Side-chain swaps in a minibinder for a Thiothrix plasmid mobilization protein

The target is a plasmid mobilization protein from Thiothrix, possibly a single domain of it.

Target sequence: MGSETRKKTRIVRTRVTPQEWQVIEALADTCSLSVPEFMRQMALGHTPKSTLDEQAILEMAKVNGDMGRIVGVLKLWLSTDQKNTEAFNYNIPNLVSEIRVLKDALRKVLERL

Starting binder sequence: KKKLKKIIKKLRKIAAKLFDTFESLLKELKKASKAKTSESLKKQKKLLKKALKKFDKFYKKFFKLFKKLYKEFKQ

Backbone model:
Amino acid sequence: MGSETRKKTRIVRTRVTPQEWQVIEALADTCSLSVPEFMRQMALGHTPKSTLDEQAILEMAKVNGDMGRIVGVLKLWLSTDQKNTEAFNYNIPNLVSEIRVLKDALRKVLERL
Amino acid sequence: KKKLKKIIKKLRKIAAKLFDTFESLLKELKKASKAKTSESLKKQKKLLKKALKKFDKFYKKFFKLFKKLYKEFKQ
């Protein structure tokens, strides 16, 4: 007996960026769920219970994702022969602000250790 | 408990270097924004690239070690 008939018969697929993956993976891990099961529960409107200190994990996952995005933007700009200095200068105050926010967020996570 | 203290000690050492790279990245980014000629911008882009490479290296090391800390704590 005991043999299980599969109740979940459909597969849902989507692509995520590397930064999105890091956040999703960290969240699923805090709930002790696989990534597919975590995404299924969130899509159904469930809020899986997380283990201790989930806010620190969420903060670190967001910091890591944002750092990767900033590095990618800068690498792309630095690797091009673009003469569009004006567009880069327009974005620099935002980049500086984001980097400072990330530095402060990292400092706060370290204080929790 | 001894493993956690060792990992935290390594995290703090890497974090000190990472914070140094934050400051270098911010410094070079601001210098690049002030470049007024295409030749000075080219020079500043090279310096920014070097700062970015160090930043990228140390933030990845830090986050890899942080994941290790979390897995050890969760046991």

All structures and binding effects described here are inferred by computation, not observed.

Step 1. With p.Phe19Tyr and p.Glu23Asp in its first helix, the binder is predicted to bind better than the starting sequence. Tyr19 keeps target Lys103, Leu106 and Arg107 but releases Leu110; its hydroxyl may suit this partly charged surface. The shorter Asp23 preserves the salt bridge to target Lys103, and binder Tyr59 gains a hydrogen bond to the target's Asn64 backbone. Neither swap can be credited alone, and both enter the parent sequence, the best design so far.

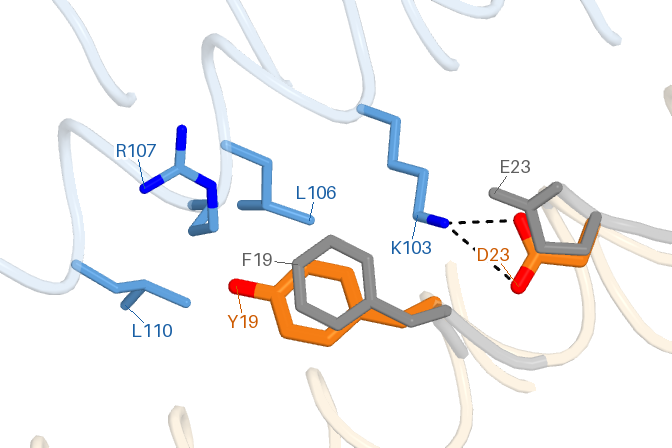
Swaps p.Phe19Tyr and p.Glu23Asp beside target Lys103, Leu106, Arg107 and Leu110, with old side chains gray, new ones orange and target residues blue. Only one of the repeated predictions is pictured each time, with dashes for its possible hydrogen bonds; the description keeps to bonds found in a majority of the models.

Step 2. The effect of p.Leu18His, p.Phe22Trp, p.Leu25Asn and p.Lys71Tyr is a large drop in predicted target engagement. In the parent, binder Leu18, Phe22 and Leu25 cover a largely hydrophobic patch including target Met67, Leu74, Ile99 and Leu106, while binder Lys71 has no stable partner. The variant cannot be placed reliably, so its contacts are unknown. Two polar groups and a bulkier ring plausibly fit this patch poorly.

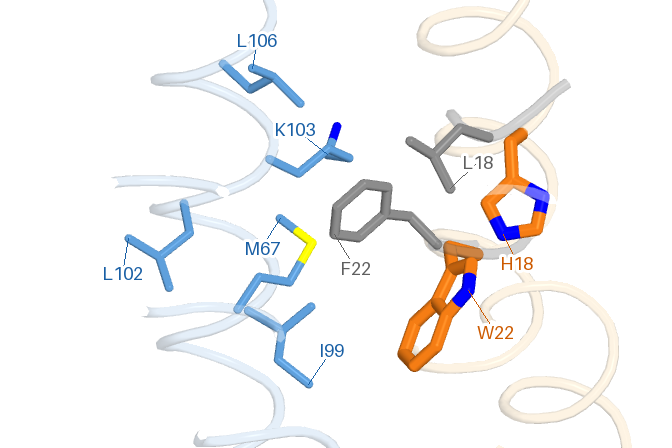
Swaps p.Phe22Trp and p.Leu18His with target Met67, Ile99, Leu102, Lys103 and Leu106.

Step 3. The p.Leu26Ile, p.Ala32Ile, p.Tyr59His and p.Phe62Tyr variant shows improved predicted binding. Ile26 retains target Val96 and Ile99 but leaves Arg100, and Ile32 reaches target Trp77 and Ile92, where alanine had no steady contact. On the second helix, His59 keeps the backbone hydrogen bond to target Asn64 and adds another to that residue. Tyr62 loses target Leu110 but hydrogen-bonds to the Met60 backbone while still lying against Met60, Asn64, Met67 and Leu106. Added hydrophobic cover and satisfied polar groups may both contribute. All four swaps join the parent sequence.

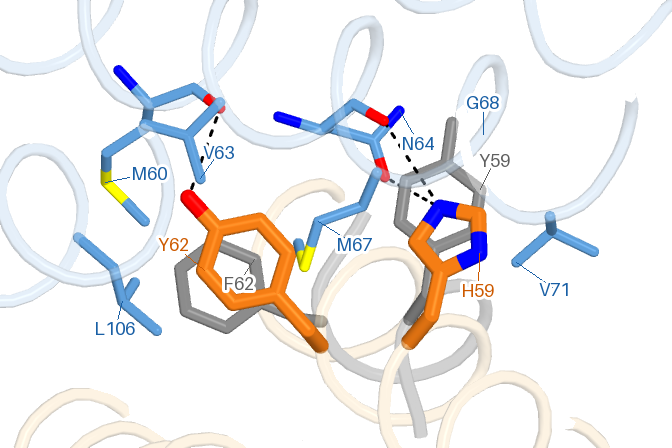
Swaps p.Phe62Tyr and p.Tyr59His with target Met60, Asn64, Met67 and Leu106.

Step 4. The p.Lys30Leu and p.Lys34Ala variant is predicted to be about as good a binder as the parent. Leu30 replaces a positive charge near target Arg100 with a contact to Val96, and binder position 34 stays off the interface. The apparent repulsion probably costs little, and the parent is retained.

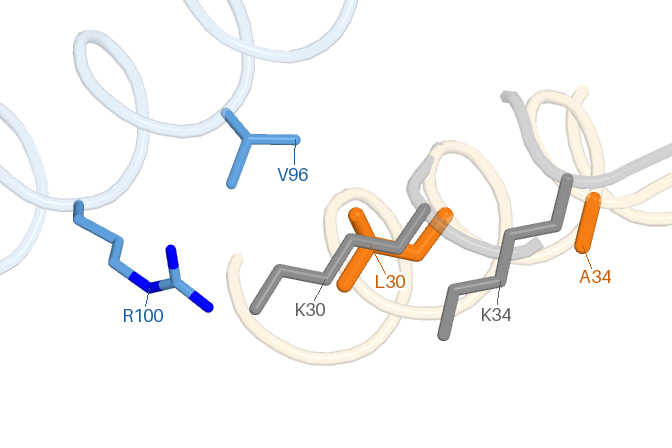
Swaps p.Lys30Leu and p.Lys34Ala with target Val96 and Arg100.

Step 5. Modelled engagement falls sharply with p.Ala15Leu, p.Asp23Glu, p.Asp56Val and p.Tyr62Val. Leu15 adds target Leu106 to its Leu110 contact, and Glu23 pairs with target Arg100 as well as Lys103. Val56 keeps target Val71 but forfeits the Lys75 salt bridge. Val62 loses the tyrosine's hydrogen bond and all its steady packing. Removing this central ring is the likeliest cause, although no swap is isolated.

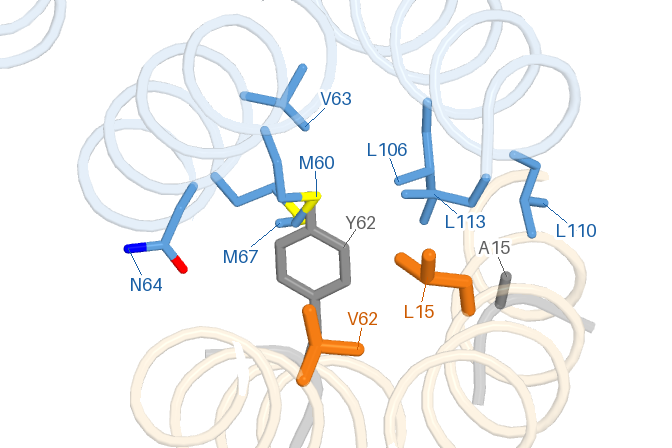
Swaps p.Tyr62Val and p.Ala15Leu with target Met60, Asn64, Met67, Leu106 and Leu110.

Step 6. The p.Phe55Tyr and p.Phe63Trp variant shows essentially unchanged predicted binding and is not adopted. Tyr55 meets target Met67 and Val71 as phenylalanine did, while Trp63 keeps target Asn64 and loses Val23. Neither enlarged side chain finds a new partner.

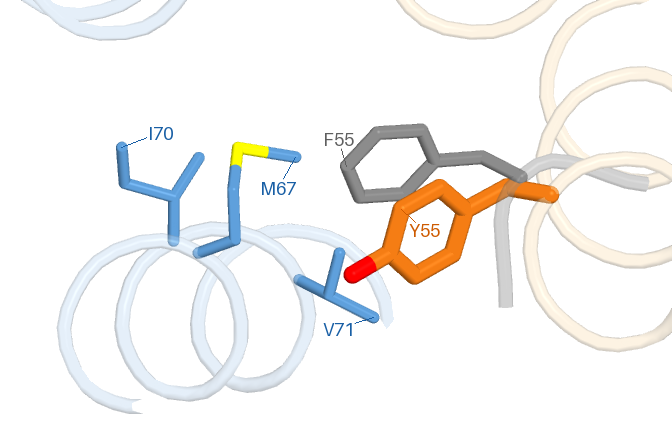
Swap p.Phe55Tyr with target Met67, Ile70 and Val71.

Step 7. With p.Ser33Ala and p.Asp56Ala, the design is expected to bind about as well as the parent, which stays. Ala33 still touches target Ile92, and Ala56 keeps target Val71 without the Lys75 salt bridge. That ion pair appears dispensable, making its loss an unlikely explanation for step 5.

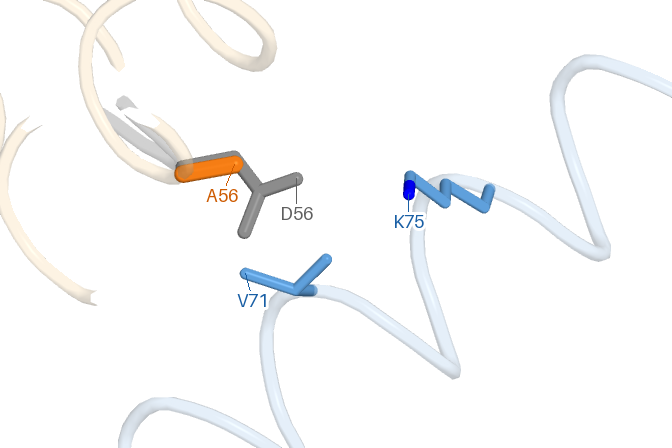
Swap p.Asp56Ala with target Val71 and Lys75.

Step 8. Predicted engagement with p.Leu18Ile, p.Phe22Ala, p.Asp56Ala and p.Phe63Gly is comparable to that of the parent, which is kept. Ile18 preserves the hydrophobic contacts with target Met67 and Leu106. Ala22 gives up target Met67, Ile99 and Leu102, retaining only Lys103. Ala56 again lacks the salt bridge, and Gly63 merely grazes target Asn64. New contacts, including a hydrogen bond from binder Tyr19 to the target's Arg107 backbone, may compensate for the two missing rings.

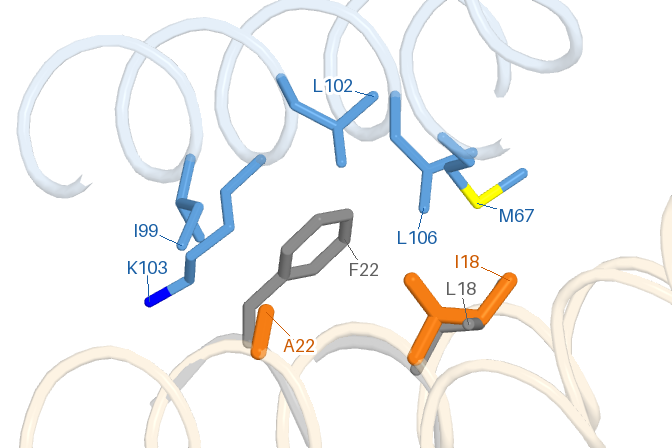
Swaps p.Phe22Ala and p.Leu18Ile with target Met67, Ile99, Leu102, Lys103 and Leu106.

Step 9. The p.Phe63Glu and p.Lys67Asn variant shows no clear change in computed binding and is set aside. Glu63 trades packing against target Val23 for a hydrogen bond to Asn64, while binder position 67 remains without a partner. Position 63 thus seems to accept large, small and charged residues.

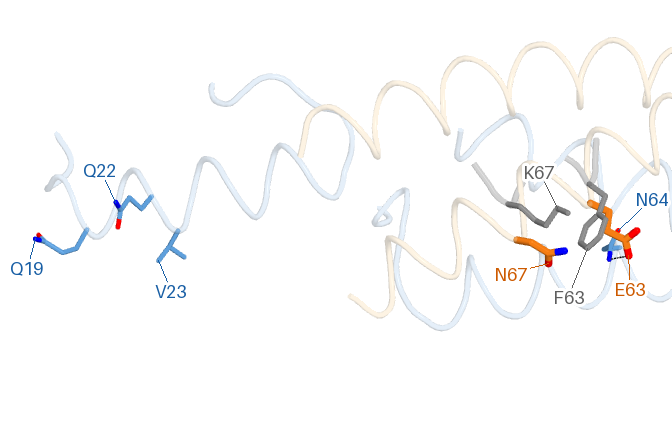
Swaps p.Phe63Glu and p.Lys67Asn with target Gln19, Gln22, Val23 and Asn64.

Step 10. The p.Leu25Tyr, p.Lys42Ala, p.Lys49Ser and p.Phe55Tyr variant is predicted to be a worse binder than the parent. Tyr25 presses against target Val71, Leu74 and Ile99, where leucine made only light contact. Ser49 nearly loses target Leu78, binder position 42 remains unengaged, and Tyr55 keeps its partners. Since Tyr55 is tolerated in step 6, crowding by Tyr25 or the shortened side chain at 49 is the more plausible cause.

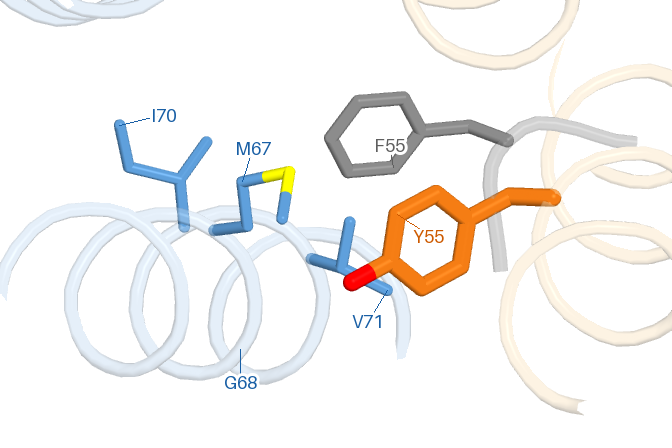
Swap p.Phe55Tyr with target Met67, Gly68, Ile70 and Val71.

Step 11. Swaps p.Asp20Lys and p.Phe22Ala leave modelled engagement near that of the parent, which stands. The charge reversal lies outside the steady interface. Ala22 again contacts only target Lys103, and binder Tyr19 again bonds to the target's Arg107 backbone. Despite its many neighbors, the Phe22 ring appears unnecessary.

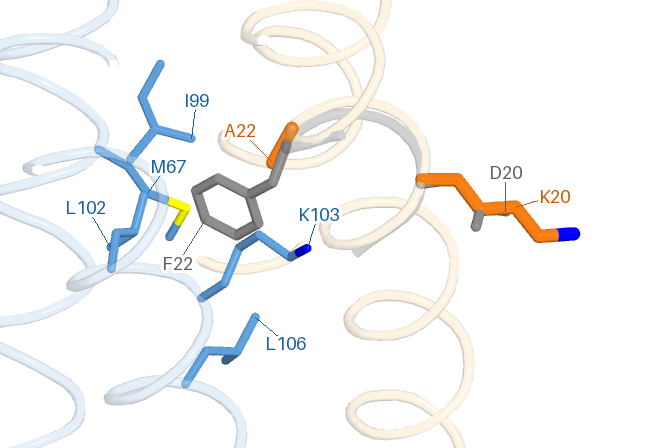
Swaps p.Phe22Ala and p.Asp20Lys with target Met67, Ile99, Leu102, Lys103 and Leu106.

Step 12. The p.Tyr19Val, p.Ile26Thr, p.Leu48Tyr and p.Phe73Tyr variant shows reduced predicted binding. Val19 loses target Leu106 and Arg107, and the more polar Thr26 loses target Ile99. Tyr48 gives up target Trp77 for packing and a backbone hydrogen bond at Leu74, while Tyr73 keeps target Glu54 and Ile57. Thinner packing along the first helix may outweigh the new bond.

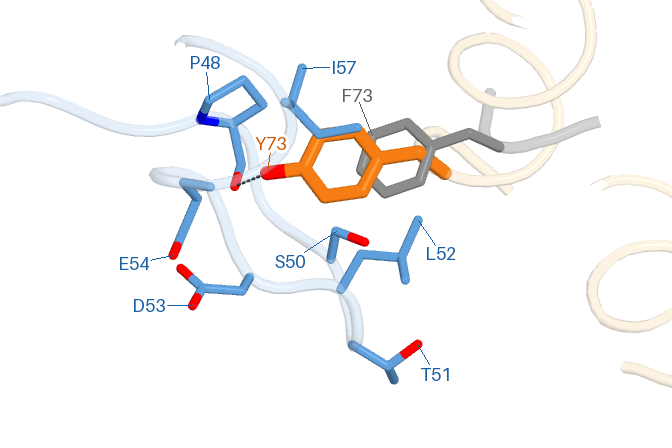
Swap p.Phe73Tyr with target Leu52, Asp53, Glu54 and Ile57.

Step 13. With p.Tyr19Leu, p.Lys45Glu, p.His59Phe and p.Phe63Gly, the design is expected to bind worse than the parent. Leu19 loses target Arg107, and Glu45 exchanges target Leu78 for a salt bridge to Lys83. Phe59 lies against target Asn64, Met67 and Gly68 but cannot form histidine's hydrogen bonds, and binder Tyr62 also loses its bond to target Met60. Gly63, again scarcely in contact, is tolerated in step 8, so the lost polar bonds or the swaps at 19 and 45 are likelier causes.

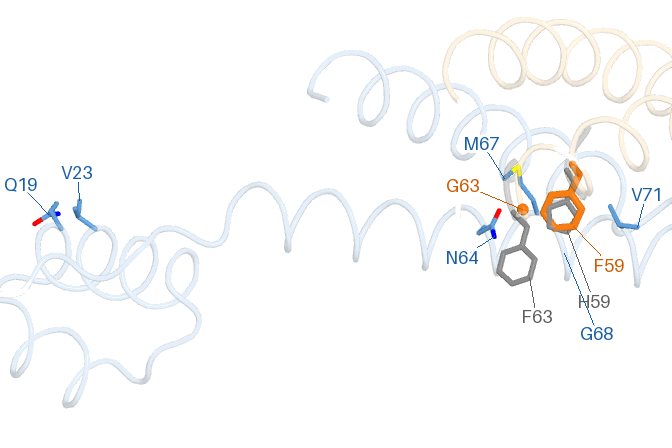
Swaps p.His59Phe and p.Phe63Gly with target Val23, Asn64, Met67 and Gly68.

Step 14. Computed engagement with p.Phe22Gln, p.Ile32Trp, p.Phe73Met and p.Lys74Gln is similar to the parent's, and none is carried forward. Gln22 retains target Ile99 and Lys103, while Trp32 moves from target Trp77 and Ile92 to Leu78 and Phe88. Met73 keeps target Ile57 but not Glu54, and Gln74 loses a marginal contact with target Asp29. The ends of the interface seem to accept alternative packing.

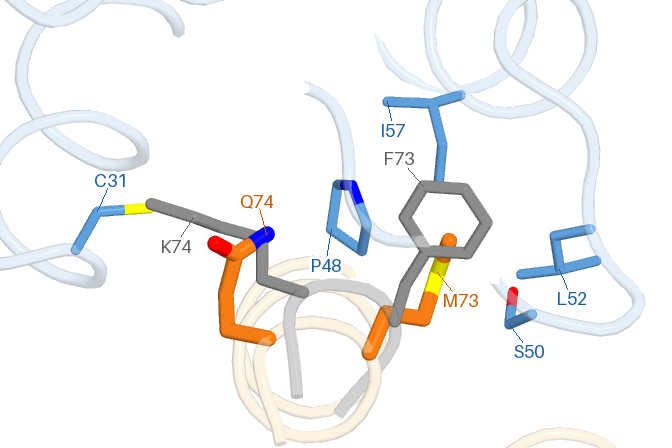
Swaps p.Phe73Met and p.Lys74Gln, with the old binder laid onto the new pose, near target Cys31, Leu52 and Ile57.

Step 15. The p.Phe22Ile and p.Tyr70Phe variant shows about the same predicted binding, so the parent remains. Ile22 touches only target Lys103. Phe70, lacking the hydroxyl, adds target Leu27 and Cys31 to Thr30 and Ile57, but this wider hydrophobic contact brings no evident net gain.

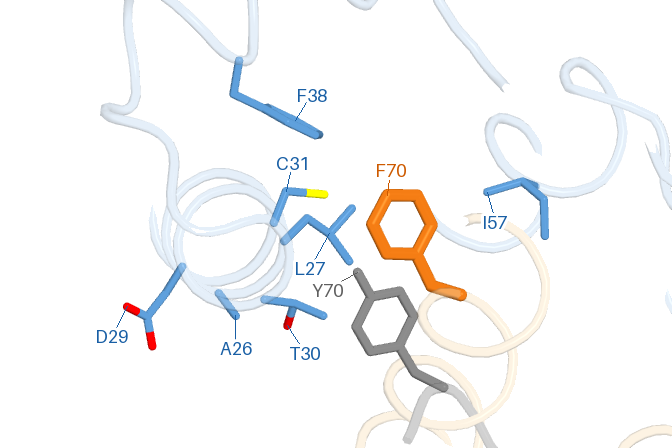
Swap p.Tyr70Phe with target Leu27, Thr30, Cys31 and Ile57.

Step 16. The p.Phe22His and p.Leu29Phe variant is predicted to be a far worse binder than the parent. His22 loses only target Met67. Phe29 keeps target Leu95 and Val96, loses Phe88 and gains Leu74, Ile92 and Ile99. The contacts alone do not explain the drop. Because binder position 22 tolerates alanine, glutamine and isoleucine, an oversized Phe29 is the stronger suspect, although burial of His22 cannot be excluded.

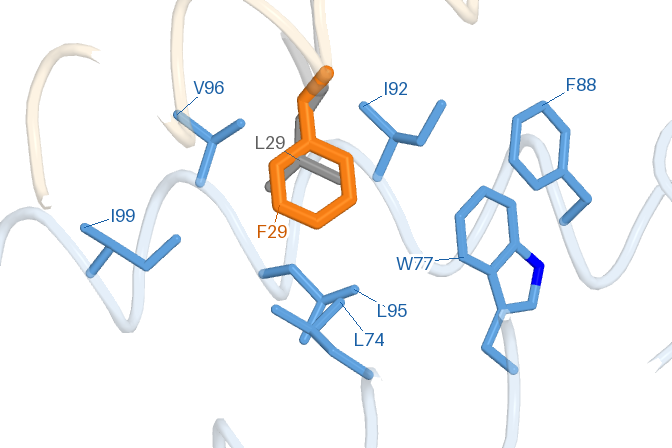
Swap p.Leu29Phe with target Leu74, Phe88, Ile92, Leu95, Val96 and Ile99.

The best design is that of step 3, which is predicted to bind better than the start and has a confidently modelled interface. It carries p.Phe19Tyr, p.Glu23Asp, p.Leu26Ile, p.Ala32Ile, p.Tyr59His and p.Phe62Tyr.

Final binder sequence: KKKLKKIIKKLRKIAAKLYDTFDSLIKELKKISKAKTSESLKKQKKLLKKALKKFDKFHKKYFKLFKKLYKEFKQ

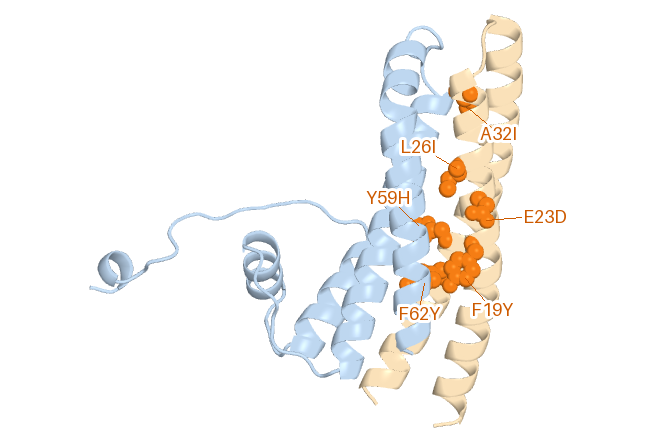
The final complex, with the target pale blue, the binder pale orange and side chains that differ from the start as orange spheres.

The predictions favor two binder helices covering the target's hydrophobic helical surface, with rings that can hydrogen-bond at its polar points. On the binder, these are Tyr62 at target Met60, His59 at target Asn64 and Tyr19 beside target Lys103 and Arg107, supported by an acidic residue at 23. Medium aliphatic side chains suit binder positions 18, 25, 26, 29 and 48, and a hydrophobic residue at 32 reaches the region around target Trp77. Binder positions 22, 30, 56 and 63 appear permissive, and extra contacts alone do not ensure a gain. Although the evidence comes from combined swaps, the predictions argue against shrinking binder residues 19 or 62, removing hydrogen bonding at 59, placing polar groups at 18, 25 or 26, and forcing aromatic rings into 25 or 29.